# Tuning a nanobody against a bacterial mRNA interferase

Target, a bacterial mRNA interferase: MTEPRKTPKCGEVWWVDLEPVKGREQGGRRPCLIVSVDEFNRLPHGLVWTVPITSNIRFKHAFAVTARPPDGGLKVESLILAHQLRTLSTERLAKRAGVIPNAVFDEVKKRLALALGF

Starting nanobody binder, numbered sequentially along its chain: EVQLAESGGGLVEPGGSLRLSCAASGRNFRAYRMGWGRQAPGKQRELVATIISSGKAHYVDSVKGRFTISRDNAKNTVYLQMNSLKPEDTAVYYCNADDESKPYSPDESWGQGTQVTVSS

Predicted complex (target, then binder):
Amino acid sequence: MTEPRKTPKCGEVWWVDLEPVKGREQGGRRPCLIVSVDEFNRLPHGLVWTVPITSNIRFKHAFAVTARPPDGGLKVESLILAHQLRTLSTERLAKRAGVIPNAVFDEVKKRLALALGF
Amino acid sequence: EVQLAESGGGLVEPGGSLRLSCAASGRNFRAYRMGWGRQAPGKQRELVATIISSGKAHYVDSVKGRFTISRDNAKNTVYLQMNSLKPEDTAVYYCNADDESKPYSPDESWGQGTQVTVSS
């Protein structure tokens, strides 16, 4: 029944478990893109760097990158929010959805590099 | 909830064609976004094509122009026409379904798979 937990790889899209918060009606799973490199992801700290993915077009932004289905296992046209970088525990990664194309990931990397001054 | 049965796989030479079929059982076939994924040896399963209830299709770049997904809502059936097949298309192909009304739910169904082998 339970498969071994896989080490997430750079460029993969994962469904993540959001922690339910009292007074907020929705816990649930949301997609994110793994942007940390495989060497970082394999470290025993149990952390990954991610950017969130949303279908809500109001989050359009110069740092948002469009991803279209079925890329990354995504089901609808989505925005990868490169300006919303966050660290997550690998324990929150529930299910691998897929991997985005290199061309899309390159656009995300450009925005991250710009934001970080590389 | 929905059960999926694939057919049409086989051995084909490079440049050849195959048509896969997926019979879906269960109610409300029109409520589902349908798709095809594939799992090549040593790799993880990835979606390659999807089609929504209205007939709008999407493809990954590696199959665009060579593969065509279609659906027959009256027959609860999805097809994948694969043309100009290459050895790198060798994989187990799986039919996929999810609830079109829930785009941000990870819930989905997969069939048992049908083997496609492209070799000279």

The structures and binding changes described here are computed predictions, not laboratory measurements.

## Design 1

What would you expect the binder mutation p.Asp107Asn, in CDR3, to do to binding strength, if anything?

Prediction: Probably weaken it greatly, so the starting design remains the current lead. Asp107 hydrogen-bonds through its backbone to target Lys75, whereas the variant cannot be placed reliably on the target. Asparagine has the same backbone, which suggests that the lost negative charge matters.

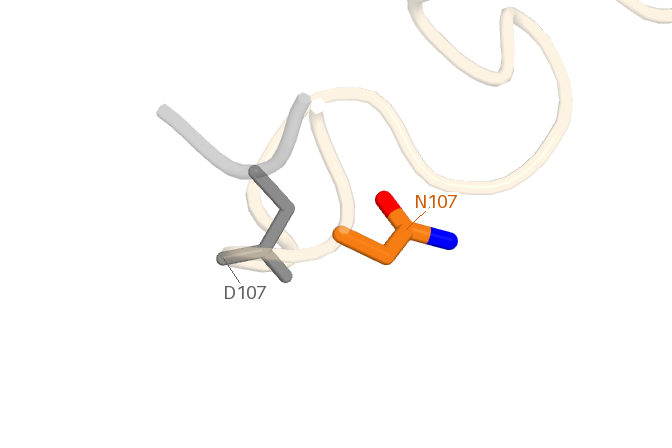
The p.Asp107Asn variant is overlaid on the earlier pose, old side chain gray and new orange, with no target residue (otherwise blue) close enough to draw. Throughout, dashed lines are the polar contacts of just the one model drawn; the description keeps to bonds found in a majority of the models.

## Design 2

Which direction does binding move with p.Asn28Ser in CDR1?

Prediction: It stays about flat, and the mutation is not kept. Neither small polar residue makes steady contact with the target. Elsewhere, binder Glu46 loses a hydrogen bond to the backbone of target Val99, apparently at little cost.

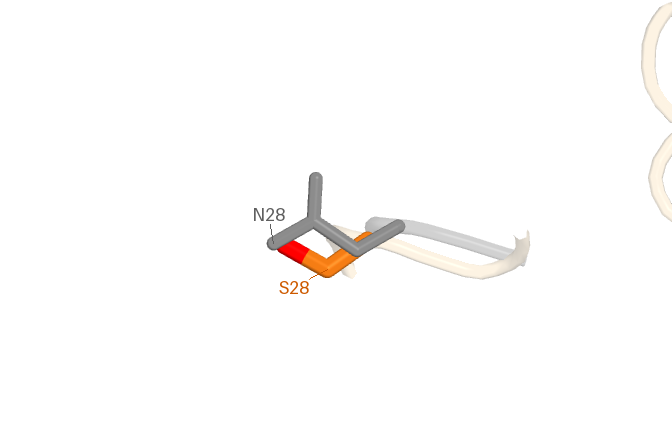
The p.Asn28Ser site has no target residue near enough to draw.

## Design 3

Could the CDR3 mutations p.Pro103Ala, p.Tyr104Phe and p.Pro106Asp give the binder a tighter hold?

Prediction: Yes, a tighter hold, and this becomes the current lead. Ala103 rests against target Val76, as proline does. Phe104, lacking a hydroxyl, loses hydrogen bonds to target Ser55 and Ser78 and trades contact with Val76 for Ile53. Asp106 adds a salt bridge to target Arg29, while binder Leu47 gains contact with target Gly73 and Lys75. The new contacts may outweigh the losses, but no single mutation can take the credit.

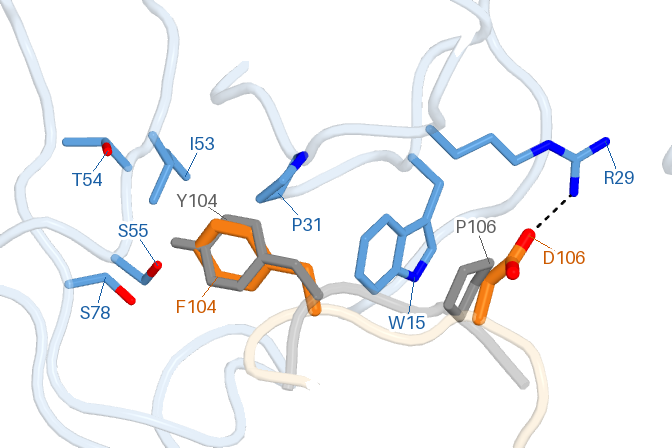
Mutations p.Tyr104Phe and p.Pro106Asp appear with target residues including Trp15, Arg29 and Ile53.

## Design 4

How would you expect p.Asn96Gln and p.Asp98Tyr, both in CDR3, to affect binding?

Prediction: Probably weaken it sharply, so both are dropped. In the current lead, target Lys75 has a hydrogen bond with binder Asn96 and a salt bridge with Asp98. The variant has no dependable binding pose. A longer amide and a bulky, uncharged ring plausibly disrupt this polar setting for the lysine.

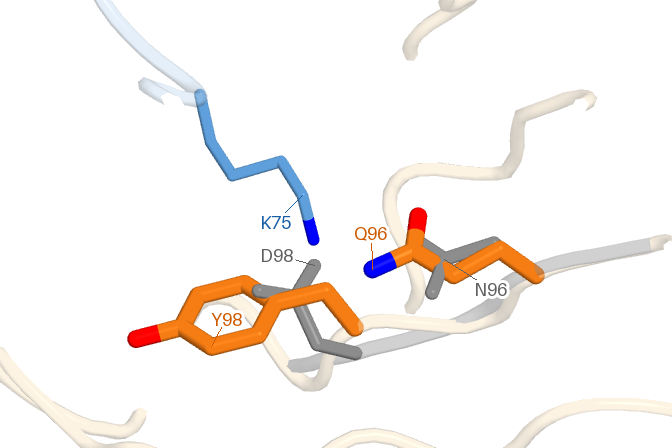
Mutations p.Asp98Tyr and p.Asn96Gln are overlaid on the earlier pose beside target Lys75.

## Design 5

Which way does binding go with p.Phe104Leu and p.Glu108Asp in CDR3?

Prediction: Steeply downward, and the current lead stands. Phe104 lies against target Trp15, Pro31 and Ile53 through Ser55, while Glu108 pairs with target Lys75 and Lys95. The variant's placement is uncertain. Leucine lacks the flat ring and aspartate has less reach, so either could contribute.

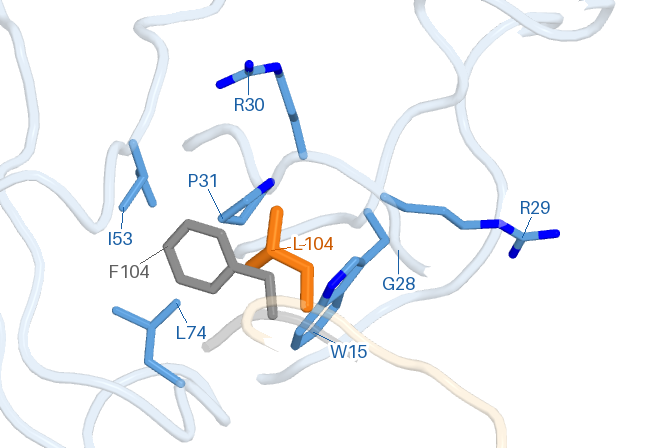
Mutation p.Phe104Leu appears near target Trp15, Pro31 and Ile53.

## Design 6

Could p.Phe104Tyr alone tighten the binder's grip?

Prediction: Yes, a tighter grip, giving a new current lead. The restored tyrosine stays against target Trp15 and Pro31, touches Val76 instead of Ile53, and adds hydrogen bonds to Ser78 and the backbone of Thr54 and Ser55. This partly polar patch seems to reward a hydroxyl-bearing ring, at least in this version of the loop.

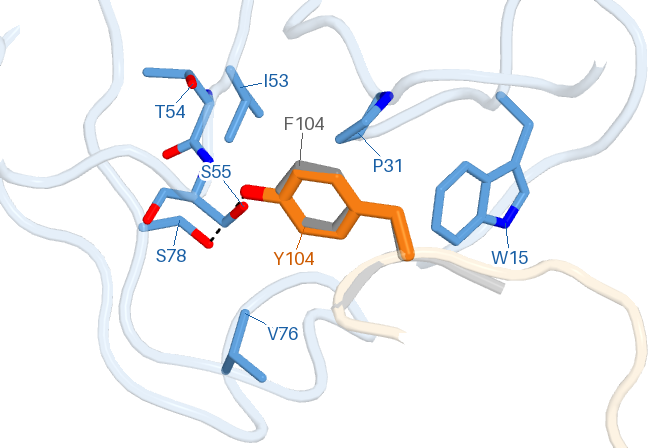
Mutation p.Phe104Tyr appears among target Trp15, Thr54, Ser55 and Ser78.

## Design 7

What do you expect p.Thr50Ser in CDR2 and p.Asp106Ser in CDR3 to do to binding?

Prediction: Probably weaken it greatly, and neither is kept. Thr50 only grazes target Pro70 and Lys75, whereas Asp106 touches target Trp15 and forms a salt bridge with Arg29. No convincing complex emerges. Serine offers neither aspartate's charge nor the original proline's rigidity at 106, although the change at 50 may also matter.

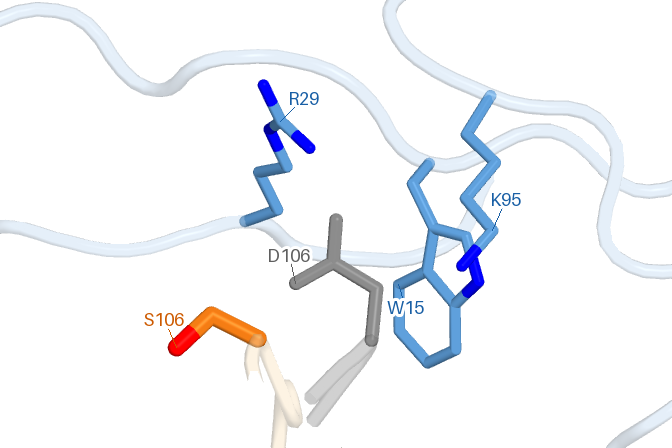
Mutation p.Asp106Ser is overlaid on the earlier pose near target Trp15, Arg29 and Lys95.

## Design 8

Where does binding move with p.Thr50Asp and p.Asp98Trp?

Prediction: Far downward, leaving the current lead in place. Tryptophan cannot supply Asp98's salt bridge to target Lys75, and position 50 acquires a charge near target Pro70. The new contacts are uncertain, but the added acid does not appear to substitute for the lost one.

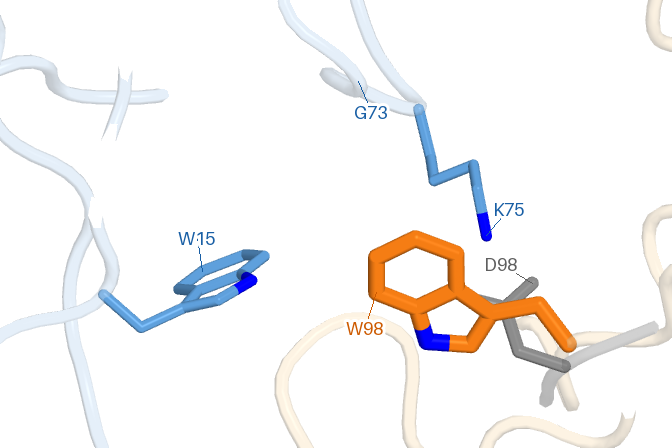
Mutation p.Asp98Trp is overlaid on the earlier pose near target Trp15, Gly73 and Lys75.

## Design 9

Could p.Arg33Phe in CDR1 and p.Asn96Asp in CDR3 give a firmer hold?

Prediction: No, a much looser hold, so both are discarded. Arg33 leans against target Lys75 despite their like charges, and Asn96 hydrogen-bonds to that lysine. The mutations look electrostatically attractive, yet yield no trustworthy pose. Shape may matter here as well as charge.

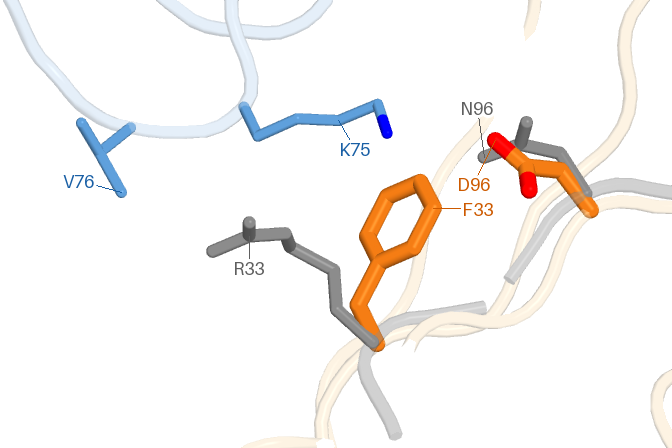
Mutations p.Arg33Phe and p.Asn96Asp are overlaid on the earlier pose beside target Lys75 and Val76.

## Design 10

What effect, if any, would you expect from p.Arg33Ala with p.Thr50Gln?

Prediction: Probably much weaker binding, and the current lead is unchanged. Alanine removes the long side chain lying against target Lys75, while glutamine adds bulk near target Pro70. Lost packing or crowding could be responsible, though the variant's position is too uncertain to tell.

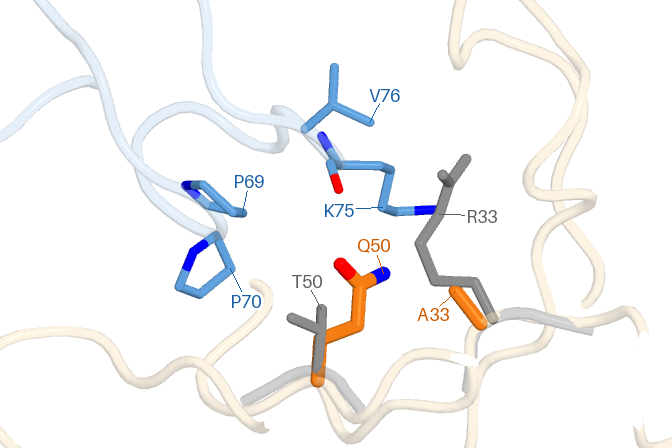
Mutations p.Thr50Gln and p.Arg33Ala are overlaid on the earlier pose near target Pro70 and Lys75.

## Design 11

Which direction does binding take with p.His58Asn and p.Tyr59Phe in CDR2, plus p.Tyr104Arg?

Prediction: Sharply downward, and none carries forward. His58 contacts target Pro69, Tyr59 skims Pro69 and Pro70, and Tyr104 combines packing with hydrogen bonds. The variant finds no reliable fit. A flexible, positive arginine may be a poor replacement for a ring near target Trp15 and Arg29.

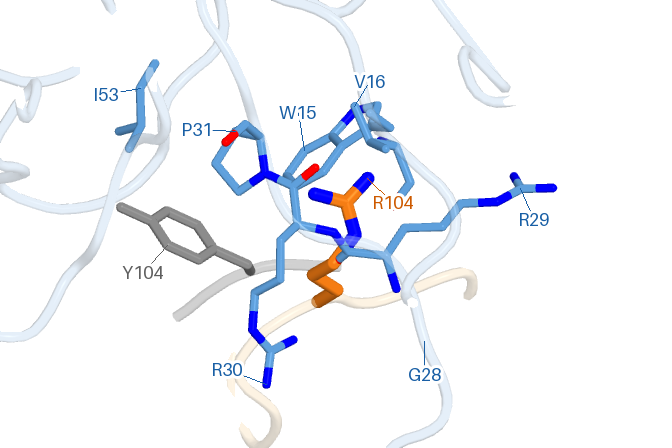
Mutation p.Tyr104Arg is overlaid on the earlier pose near target Trp15, Arg29 and Pro31.

## Design 12

Could p.Tyr104Phe with p.Glu108Asp strengthen the hold?

Prediction: No, a far looser hold, so the pair is set aside. Phe104 loses the hydrogen bonds to target Thr54, Ser55 and Ser78, and binder Ala103 leaves target Val76. Asp108 pairs with both target Lys75 and Lys95, where Glu108 in the current lead reaches only Lys75. These mixed changes do not fully explain so large a drop.

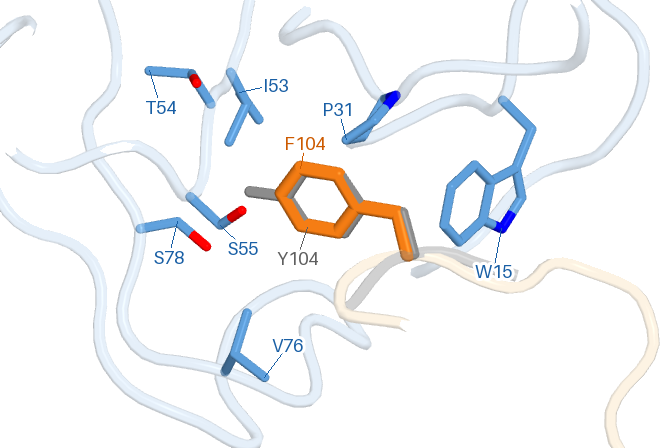
Mutation p.Tyr104Phe appears with target Trp15, Ser55, Val76 and Ser78.

## Design 13

How do you expect binding to respond to p.Arg33Lys, p.Tyr59Trp and p.Tyr104Asp?

Prediction: It probably weakens greatly, and the current lead stays. Lysine keeps a positive charge beside target Lys75, and tryptophan enlarges a residue brushing target Pro69 and Pro70. Aspartate removes the ring facing target Trp15 and Pro31, a plausible cost, but there is no dependable pose to confirm it.

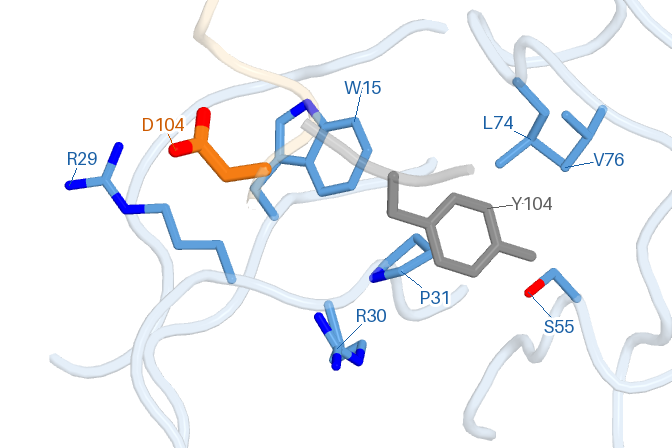
Mutation p.Tyr104Asp is overlaid on the earlier pose near target Trp15, Pro31 and Ser55.

## Design 14

Which way does binding shift with the adjacent mutations p.Tyr104Trp, p.Ser105Asp and p.Asp106Val?

Prediction: Far downward, so all are dropped. Tryptophan may be too large for Tyr104's site, Asp105 puts a charge where serine lightly touches target Trp15, and valine cannot form a salt bridge with target Arg29. These remain possibilities, since the variant cannot be positioned with confidence.

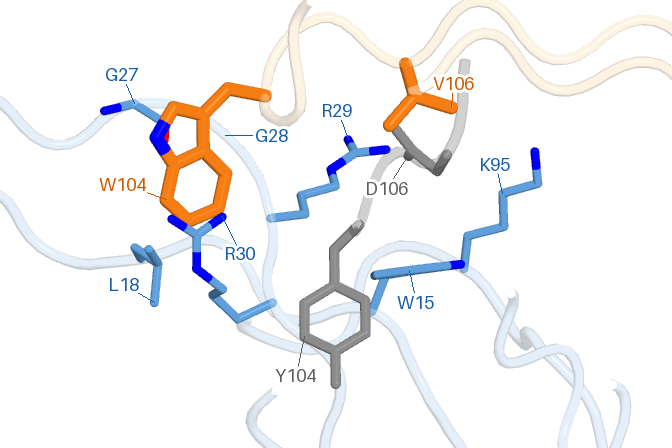
Mutations p.Tyr104Trp and p.Asp106Val are overlaid on the earlier pose near target Trp15, Arg29 and Lys95.

## Design 15

Could p.Tyr59Ile, p.Ala103Ser and p.Tyr104Phe secure a tighter hold?

Prediction: No, a much looser one, and the current lead is retained. Position 59 loses its ring near target Pro69, position 103 turns polar beside hydrophobic target Val76, and position 104 loses its hydroxyl. No clear binding arrangement results, perhaps because several modest costs accumulate.

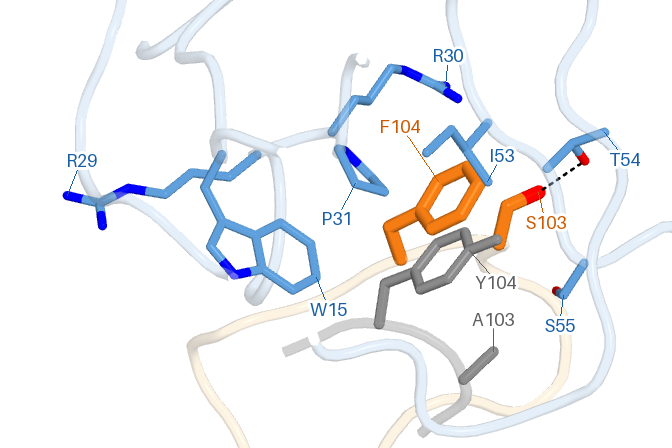
Mutations p.Tyr104Phe and p.Ala103Ser appear with target Trp15, Pro31 and Ser55.

## Design 16

What would you expect p.Asp106Pro and p.Glu108Asp to do to binding strength?

Prediction: Probably increase it, making this the current lead. Pro106 gives up the salt bridge to target Arg29 but keeps contact with Trp15 and Arg29 and the backbone hydrogen bond to Lys95. Asp108 pairs with target Lys95 as well as Lys75, and binder Arg33's charge no longer sits close to Lys75. Since Asp108 also appears in designs 5 and 12, its value may depend on the surrounding loop, which proline could stiffen.

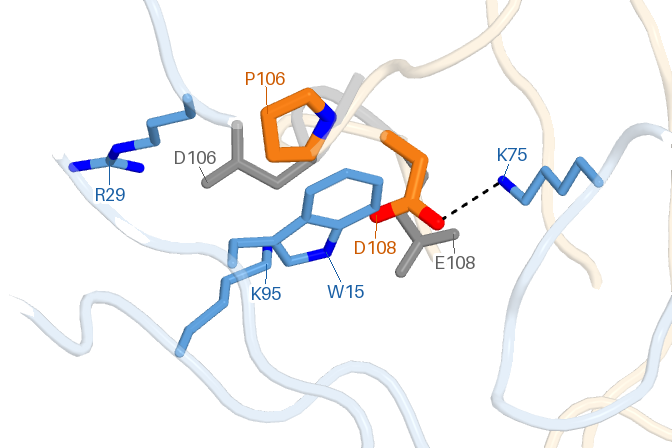
Mutations p.Asp106Pro and p.Glu108Asp appear with target Trp15, Arg29, Lys75 and Lys95.

## Design 17

Which direction does binding move with p.Arg33Glu, p.Asp98Glu and p.Ala103Leu?

Prediction: Steeply downward, and none is adopted. Arg33 and Asp98 both lie against target Lys75, with Asp98 forming a salt bridge, while Ala103 meets target Val76. The variant lacks a credible pose. Longer side chains at 98 and 103 may crowd the site, or Glu33 may repel the binder's nearby acids.

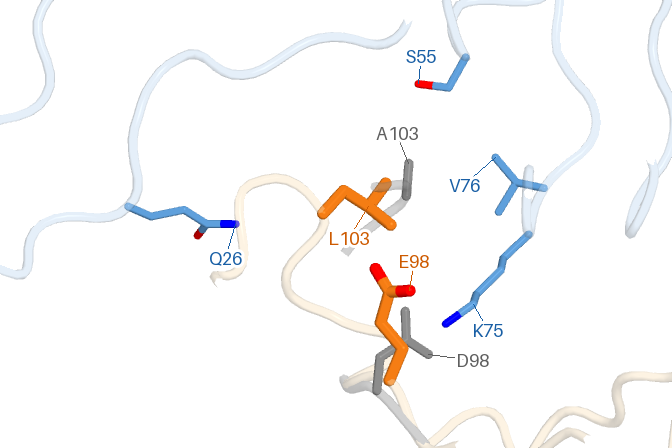
Mutations p.Ala103Leu and p.Asp98Glu are overlaid on the earlier pose near target Lys75 and Val76.

## Design 18

Could p.Tyr104Phe on its own give the current lead a tighter hold?

Prediction: No, the hold stays similar, and tyrosine is kept. Phenylalanine loses the hydrogen bonds but still lies against target Trp15, Pro31, Thr54 and Ser55, exchanging Val76 for Ile53. Compared with design 6, this suggests that the hydroxyl matters less alongside binder Pro106 and Asp108.

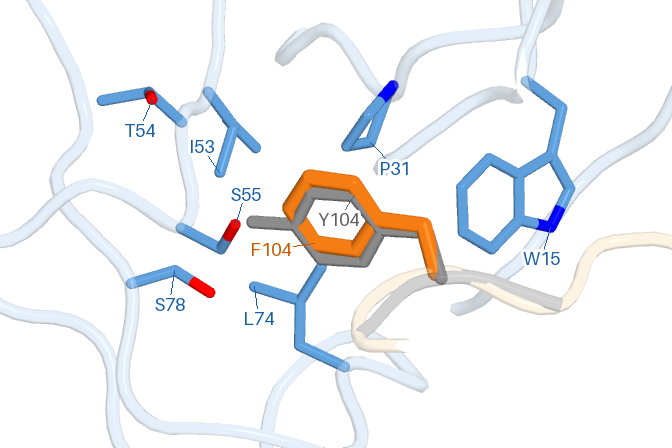
Mutation p.Tyr104Phe appears among target Trp15, Pro31, Ile53 and Ser78.

## What this target wants from a binder

The best design overall is design 16: EVQLAESGGGLVEPGGSLRLSCAASGRNFRAYRMGWGRQAPGKQRELVATIISSGKAHYVDSVKGRFTISRDNAKNTVYLQMNSLKPEDTAVYYCNADDESKAYSPDDSWGQGTQVTVSS

It differs from the start only by p.Pro103Ala and p.Glu108Asp, neither tested alone, yet its predicted binding is far better and its interface is modelled with confidence.

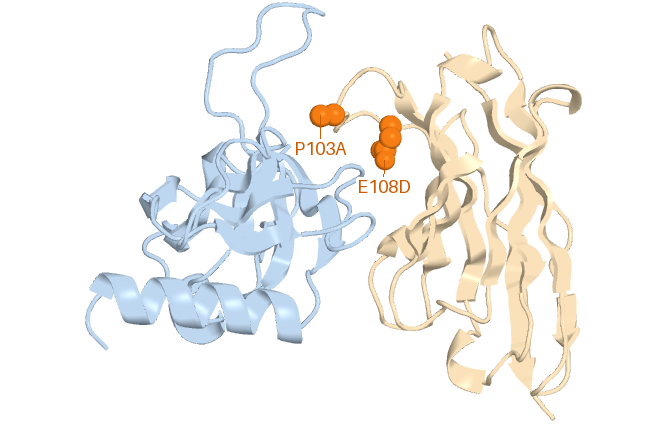
The final complex shows the target in pale blue and the binder in pale orange, with side chains that differ from the start as orange spheres.

The predictions favor an interface built around CDR3. Binder position 104 suits a six-membered aromatic ring against target Trp15 and Pro31, with tyrosine more dependable than phenylalanine. Beside it, the best combination places a small nonpolar Ala103 on target Val76 and a rigid Pro106 against target Trp15 and Arg29.

They also favor short acidic or polar side chains facing the target's positive residues: binder Asn96 and Asp98 at Lys75, Asp107 at Arg29, and Asp108 at Lys75 and Lys95. Outside CDR3, binder Arg33 rests on target Lys75, binder Leu47, His58 and Val60 cover target Pro69 and Pro70, and binder Glu46 pairs with target Arg96.

The predictions argue against neutralizing binder Asp107. They also discourage replacing Arg33, Thr50 or Asn96, enlarging Asp98, or putting charged, aliphatic or larger residues at 104, though these warnings all come from combined mutations.